Biochemist: Which surface of this PDZ domain-containing protein from Acidipila sp. EB88 does our antibody Fv cover? Both sequences are numbered sequentially along each chain.

Target: MAEFFGVHTRGGLLVTVVNAGSPAANAGLAAGDVIVRASNRPVNSRSALAHAIRIGKGDAIPLAVLRDHREFILTLLPEKRKKF

Starting Fv: VH: EVQLVQSGAEVKKPGESLNISCKASGYNFTLYGIAWVRQLPGKGLEWMGIIQALFDFIRYSPSFQGQVTISADKSISTAYLQWRSLKASDSAVYYCARSLGPSGGKYLWGRGTLVTVSS VL: QSVLTQPPSVSGAPGQRVTISCAGSSSKIGGGNNVYWYQQLPGTAPKLLIYGSSNRASGVPDRFSGSKSGTSASLAITGLQAEDEADYYCQSYDYKSVGVLVFGTGTKVTVL

Structural biologist: It covers the target's strand from R70 to T75, neighbouring P62 and R67, and the helix at A25 to A27. All structures and binding outcomes here are computed, with no measured affinities behind them.

Biochemist: The first step is VH S99V/G104S, both in CDR-H3. S99 grazes the target's T75, and G104 grazes N26, A27 and G28. Should this variant bind worse than the starting design?

Structural biologist: Yes, it is predicted to bind worse. S104 hydrogen-bonds to the N26 backbone and meets A27, but V99 makes no lasting contact and VH F57 loses I73. Either mutation could be responsible.

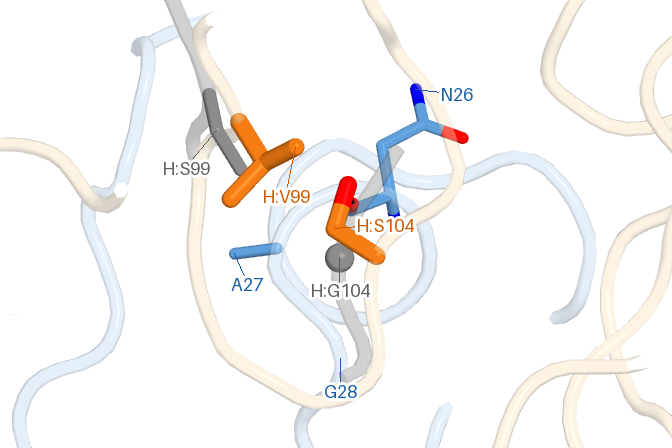
VH S99V/G104S near target N26, A27 and G28, with old side chains gray, new ones orange and target residues blue. Each close-up shows one of several predicted models, with close polar atoms joined by dashes; a bond that most other predictions lack is treated as absent in the text.

Biochemist: Could VH G104F alone, at that glycine beside the helix, boost affinity?

Structural biologist: No, predicted binding falls sharply, and the Fv cannot be placed reliably. There is probably too little room for a ring.

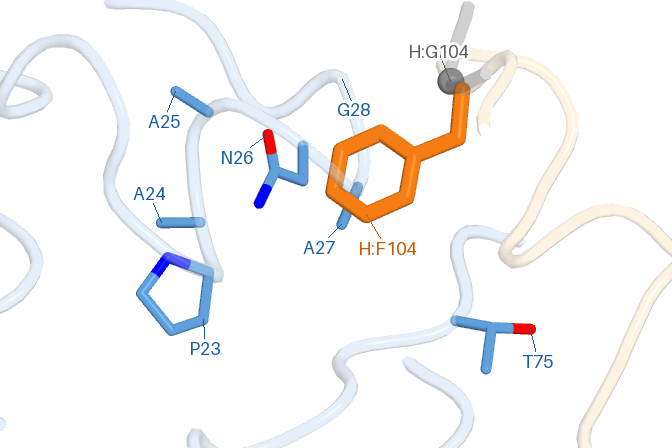
VH G104F laid onto the earlier pose, with target P23 to G28 and T75.

Biochemist: VH F55, in CDR-H2, rests on P62 and I73, while VL Y93, in CDR-L3, hydrogen-bonds to R67. Is VH F55V/VL Y93D a weaker or stronger partner?

Structural biologist: Weaker, the prediction says. V55 keeps only I73, and D93 forms no stable salt bridge with R67. New contacts elsewhere apparently fail to make up for the two rings.

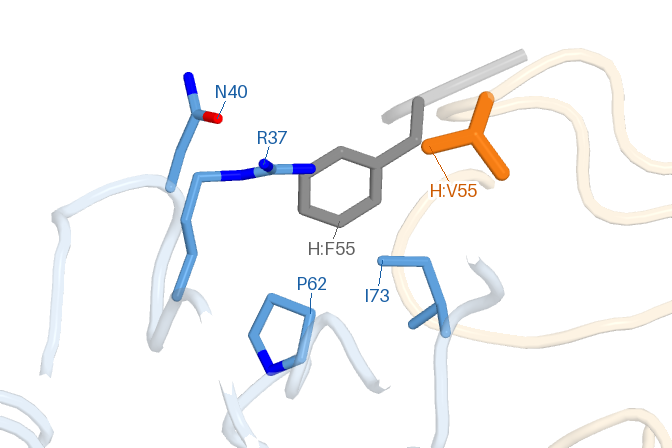
VH F55V with target R37, N40, P62 and I73.

Biochemist: VH L31, in CDR-H1, touches A60 and P62, and its backbone hydrogen-bonds to T75. Should L31P bind worse?

Structural biologist: Yes, far worse in the model, with no dependable placement. Proline may sacrifice leucine's reach and distort the loop.

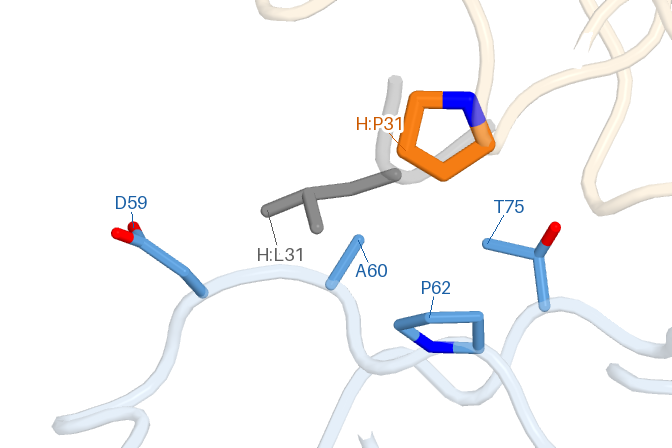
VH L31P with target D59, A60, P62 and T75.

Biochemist: Could VH G104R/VL N34S boost binding? Both sit by the helix, where N34, in CDR-L1, touches A25 and hydrogen-bonds to its backbone.

Structural biologist: No, it is expected to reduce binding greatly, and the binding mode is uncertain. Crowding at VH 104 would fit the earlier variants, though the VL mutation may contribute.

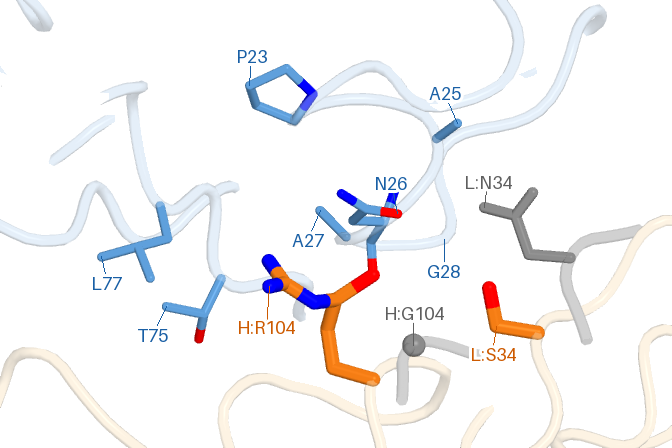
VH G104R/VL N34S with target P23, A25 to G28, T75 and L77.

Biochemist: VH G33, in CDR-H1, only brushes T75. Is G33P a weaker or stronger partner?

Structural biologist: Stronger, by prediction, so it becomes the best design so far. P33 meets I73, VH L54 gains S39 and N40, and VH L31 trades A60 and its T75 bond for D59. Proline may stiffen the loop in a shape that seats its neighbours better.

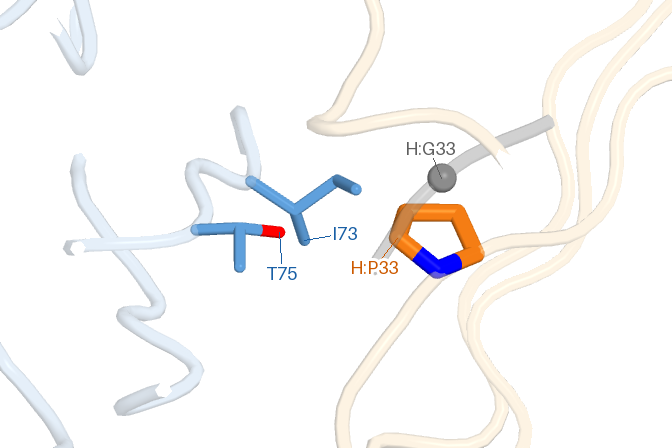
VH G33P with target I73 and T75.

Biochemist: With P33 carried forward, VH F55 lies across R37, P62, L63, A64 and I73. Should F55V alone bind worse than the best design so far?

Structural biologist: Yes, the modelled loss is large. Valine retains only I73, the Fv shifts, and P33 loses its contact. This broad patch seems to need a broad side chain.

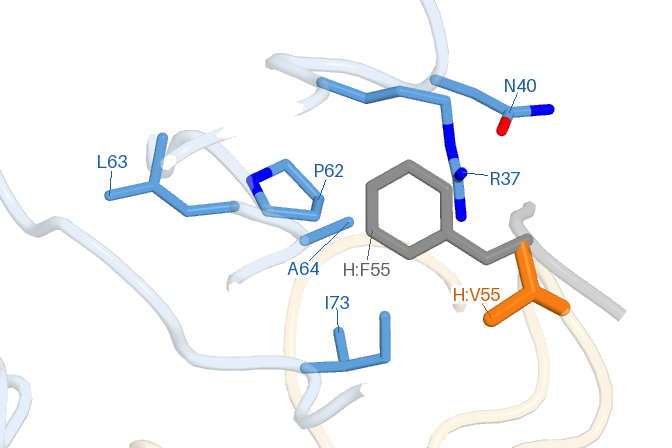
VH F55V with target R37, N40, P62 to A64 and I73.

Biochemist: VL V98, in CDR-L3, leans against F72. Could V98P boost affinity?

Structural biologist: No, predicted binding stays about level, and we keep valine. Proline also meets F72, probably offering a similar small nonpolar surface, while VH P33 loses I73.

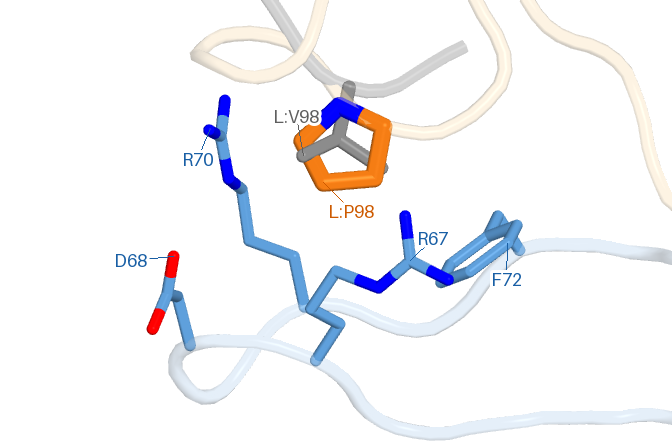
VL V98P with target R67, D68, R70 and F72.

Biochemist: VH G101, in CDR-H3, skims I73 and T75. Is G101A a weaker or stronger partner?

Structural biologist: Much weaker, according to the prediction. Alanine makes no persistent contact, which explains little. Perhaps the loop needs a backbone shape that favors glycine.

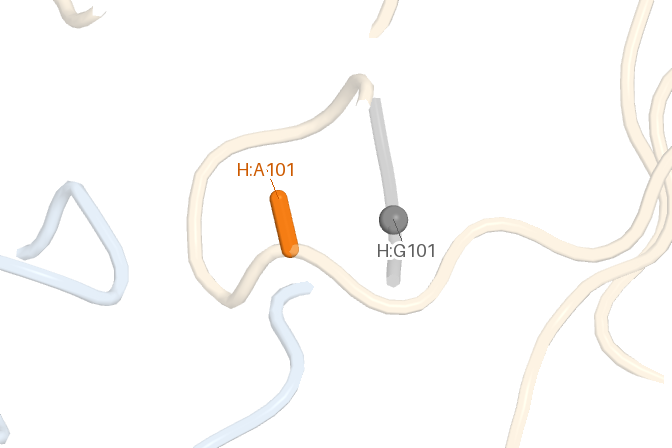
VH G101A, with the old binder laid onto the new pose and no target residue close enough to draw.

Biochemist: VH Y32, in CDR-H1, contacts A60, T75 and L77, and VL N34 now just grazes N26. Should VH Y32W/VL N34V bind worse?

Structural biologist: Yes, it is computed to be far worse. Tryptophan keeps the same partners, valine holds none, and VH P33 loses I73. Those modest changes neither explain the size of the drop nor single out a mutation.

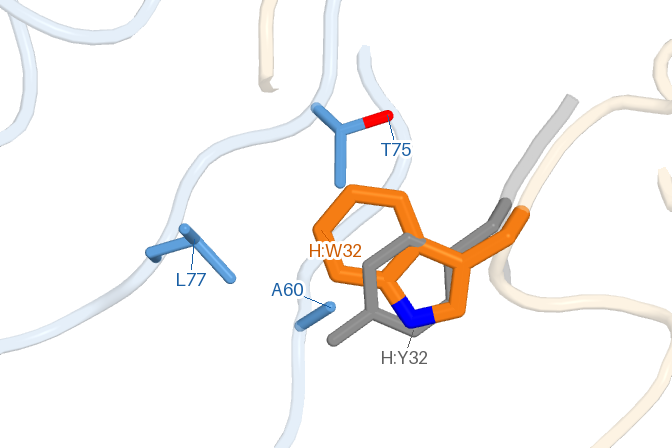
VH Y32W with target A60, T75 and L77.

Biochemist: Could VH Y32K alone, at that same site, boost binding?

Structural biologist: No, expected binding drops steeply, with no trustworthy arrangement of the complex. A charged, flexible chain probably suits this largely nonpolar spot less well than tyrosine's ring.

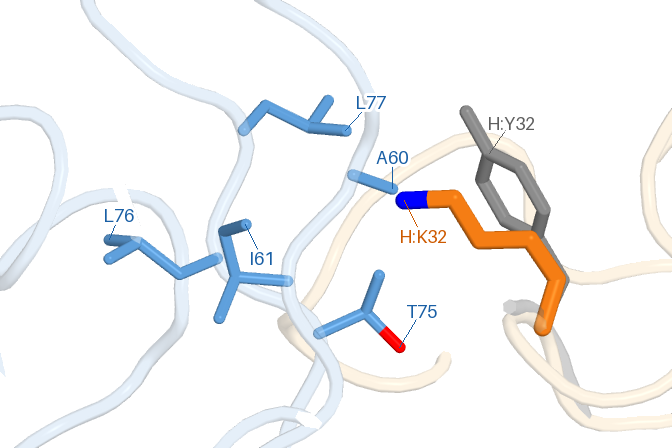
VH Y32K laid onto the earlier pose, with target A60, I61 and T75 to L77.

Biochemist: In CDR-H2, VH L54 touches S39, N40 and P62. VH R59 hydrogen-bonds to the E71 backbone but sits near the like charge of R70. Is L54I/R59I a weaker or stronger partner?

Structural biologist: Far weaker in the prediction, and its position is unresolved. Any relief of repulsion may be outweighed by losing arginine's hydrogen bond or by isoleucine's different branching at 54.

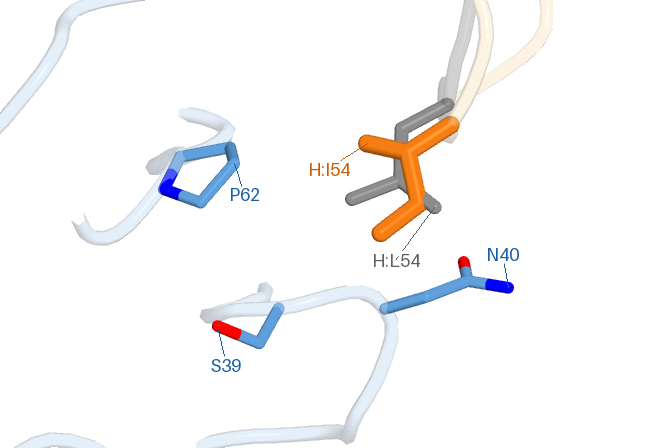
VH L54I with target S39, N40 and P62.

Biochemist: VH P33 touches I73, and VH L100, in CDR-H3, lies against T75 and L77, with backbone hydrogen bonding to T75. Should P33L/L100N bind worse?

Structural biologist: Yes, much worse by the model. L33 only skims the strand, N100 keeps a T75 backbone bond but swaps L77 for A27, and the Fv moves. Lost rigidity and lost nonpolar contact are both plausible causes.

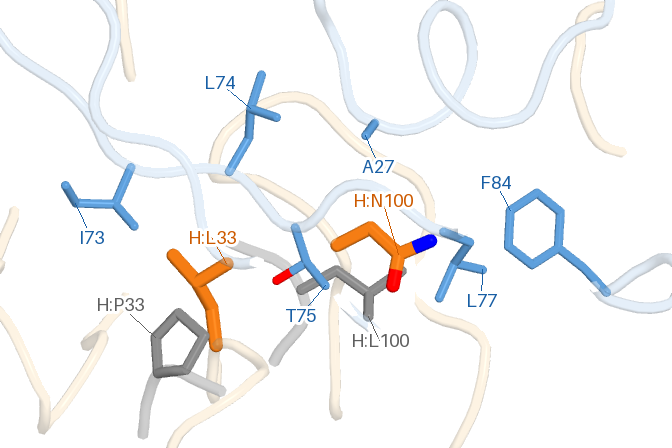
VH P33L/L100N with target A27, I73 to T75, L77 and F84.

Biochemist: VL Y93 no longer has a consistent target contact. Could Y93L boost affinity?

Structural biologist: No, it is predicted to reduce it. Leucine makes no lasting contact either, and VL Y95 gains R67, so the contacts don't explain the loss. Tyrosine might support the surrounding loops.

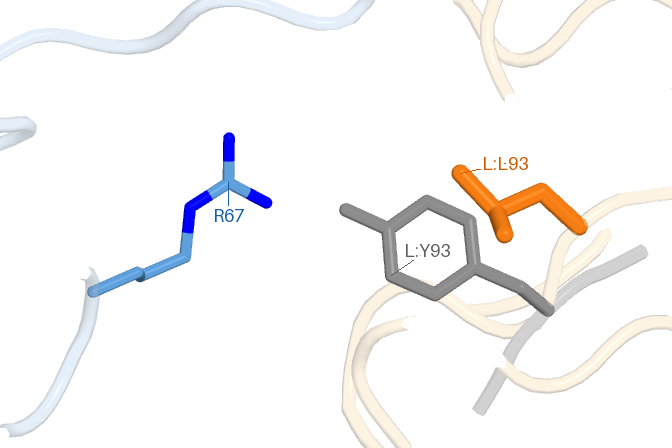
VL Y93L with target R67.

Biochemist: VH F55 still spans its patch from R37 to I73, and VL G99, in CDR-L3, brushes F72. Is VH F55Y/VL G99N a weaker or stronger partner?

Structural biologist: Stronger, the model suggests, and both mutations enter the best design so far. Y55 keeps that patch and adds hydrogen bonds to the backbone of S39, N40 and P62. N99 meets F72 and hydrogen-bonds to the I73 backbone. Both plausibly satisfy exposed backbone groups, but the credit cannot be divided.

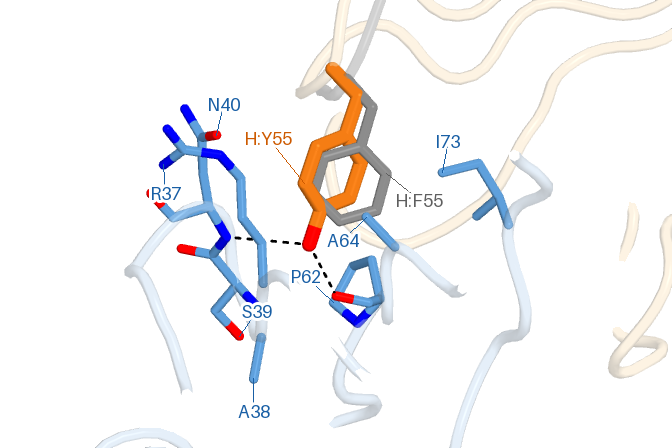
VH F55Y with target R37 to N40, P62, A64 and I73.

Biochemist: In this design, VH L31 touches D59 and P62. Should L31G bind worse?

Structural biologist: Yes, the predicted loss is severe, and no reliable placement emerges. Together with the proline variant, that suggests leucine's side chain helps anchor this edge.

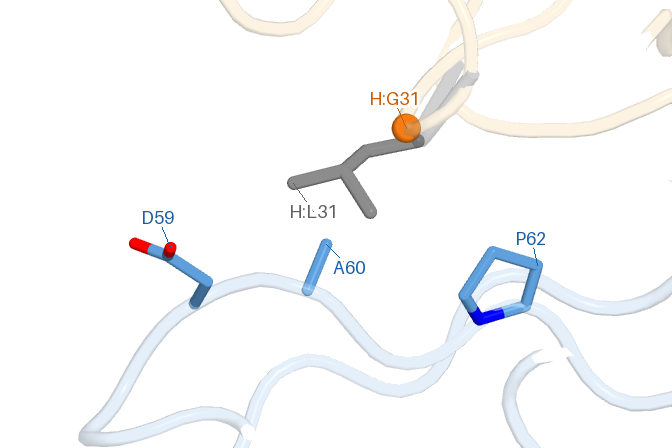
VH L31G laid onto the earlier pose, with target D59, A60 and P62.

Biochemist: VH F57, in CDR-H2, covers F72 and I73. VH P102, in CDR-H3, touches A27 and pairs with the T75 backbone. Could F57L/P102H boost binding?

Structural biologist: No, computed binding declines. L57 trades F72 for E71, while H102 meets F72 and hydrogen-bonds to the I73 backbone. VL N99 loses its own bond there and VH Y55 loses I73, so the new contacts may merely displace useful ones.

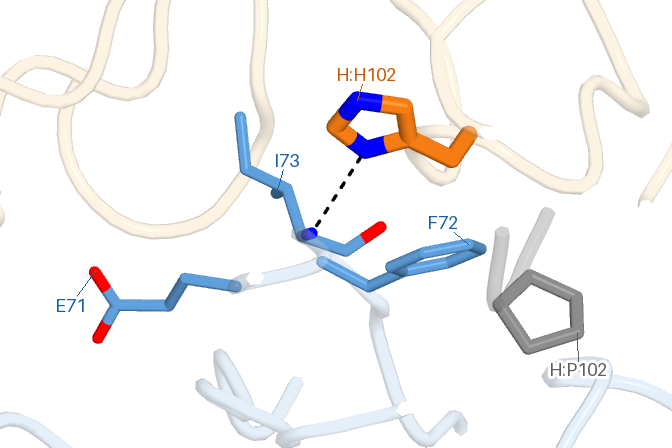
VH P102H with target E71, F72 and I73, the old binder laid onto the new pose.

Biochemist: VL V98 still leans against F72, now with N99 beside it. Is V98P a weaker or stronger partner here?

Structural biologist: Stronger in this prediction, so it is kept. P98 retains F72, while VH L54 loses P62 and VH P102 loses A27, so contacts don't account for the gain. Proline was neutral earlier and may now steady the loop that presents N99.

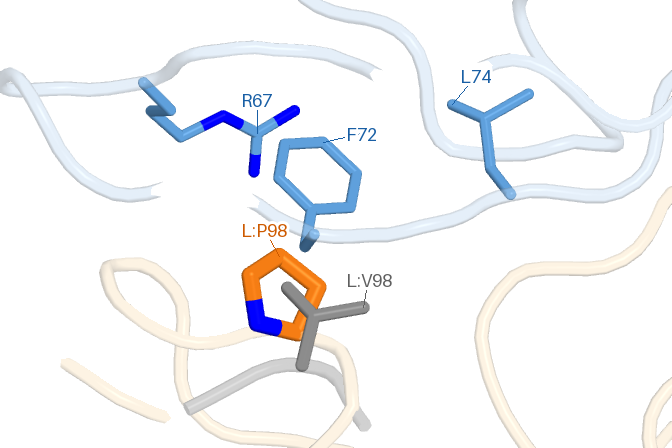
VL V98P with target R67, F72 and L74.

Biochemist: Which design is best overall?

Structural biologist: The one with VH G33P/F55Y and VL V98P/G99N. It is predicted to bind far better than the start, with a confidently modelled interface.

Final Fv: VH: EVQLVQSGAEVKKPGESLNISCKASGYNFTLYPIAWVRQLPGKGLEWMGIIQALYDFIRYSPSFQGQVTISADKSISTAYLQWRSLKASDSAVYYCARSLGPSGGKYLWGRGTLVTVSS VL: QSVLTQPPSVSGAPGQRVTISCAGSSSKIGGGNNVYWYQQLPGTAPKLLIYGSSNRASGVPDRFSGSKSGTSASLAITGLQAEDEADYYCQSYDYKSPNVLVFGTGTKVTVL

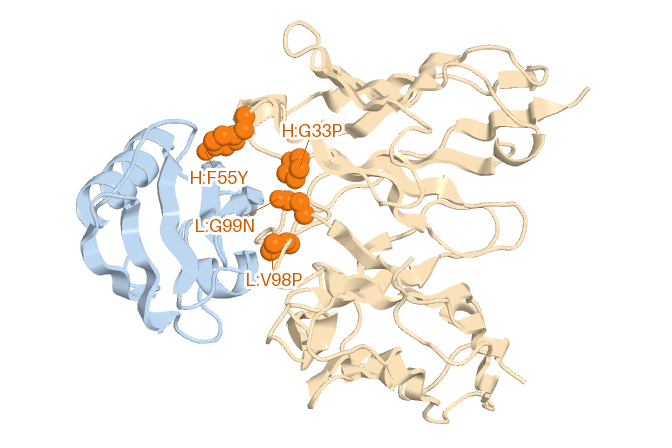
The whole final complex, with the target pale blue, the binder pale orange and side chains that differ from the start as orange spheres.

Biochemist: What does this target want from a binder?

Structural biologist: The predictions favor covering the target's F72 and I73 with nonpolar rings, VH F57 and VL P98, beside VL N99, whose amide can bond to the strand's backbone. The patch around the target's P62 favors a large aromatic at VH 55, with tyrosine also reaching the S39 and N40 backbone. VH L31, Y32 and L54 flank that patch, while VL N34 meets the helix and VL Y95 meets R67.

They also favor proline at VH 33, glycine at VH 101 and 104, and tyrosine at VL 93, although these make little direct contact. They argue against bulk at VH 104, lysine at VH 32, and shrinking VH 31 or 55. An added hydrogen bond does not guarantee better predicted binding, and a neutral mutation can become useful once the design around it changes.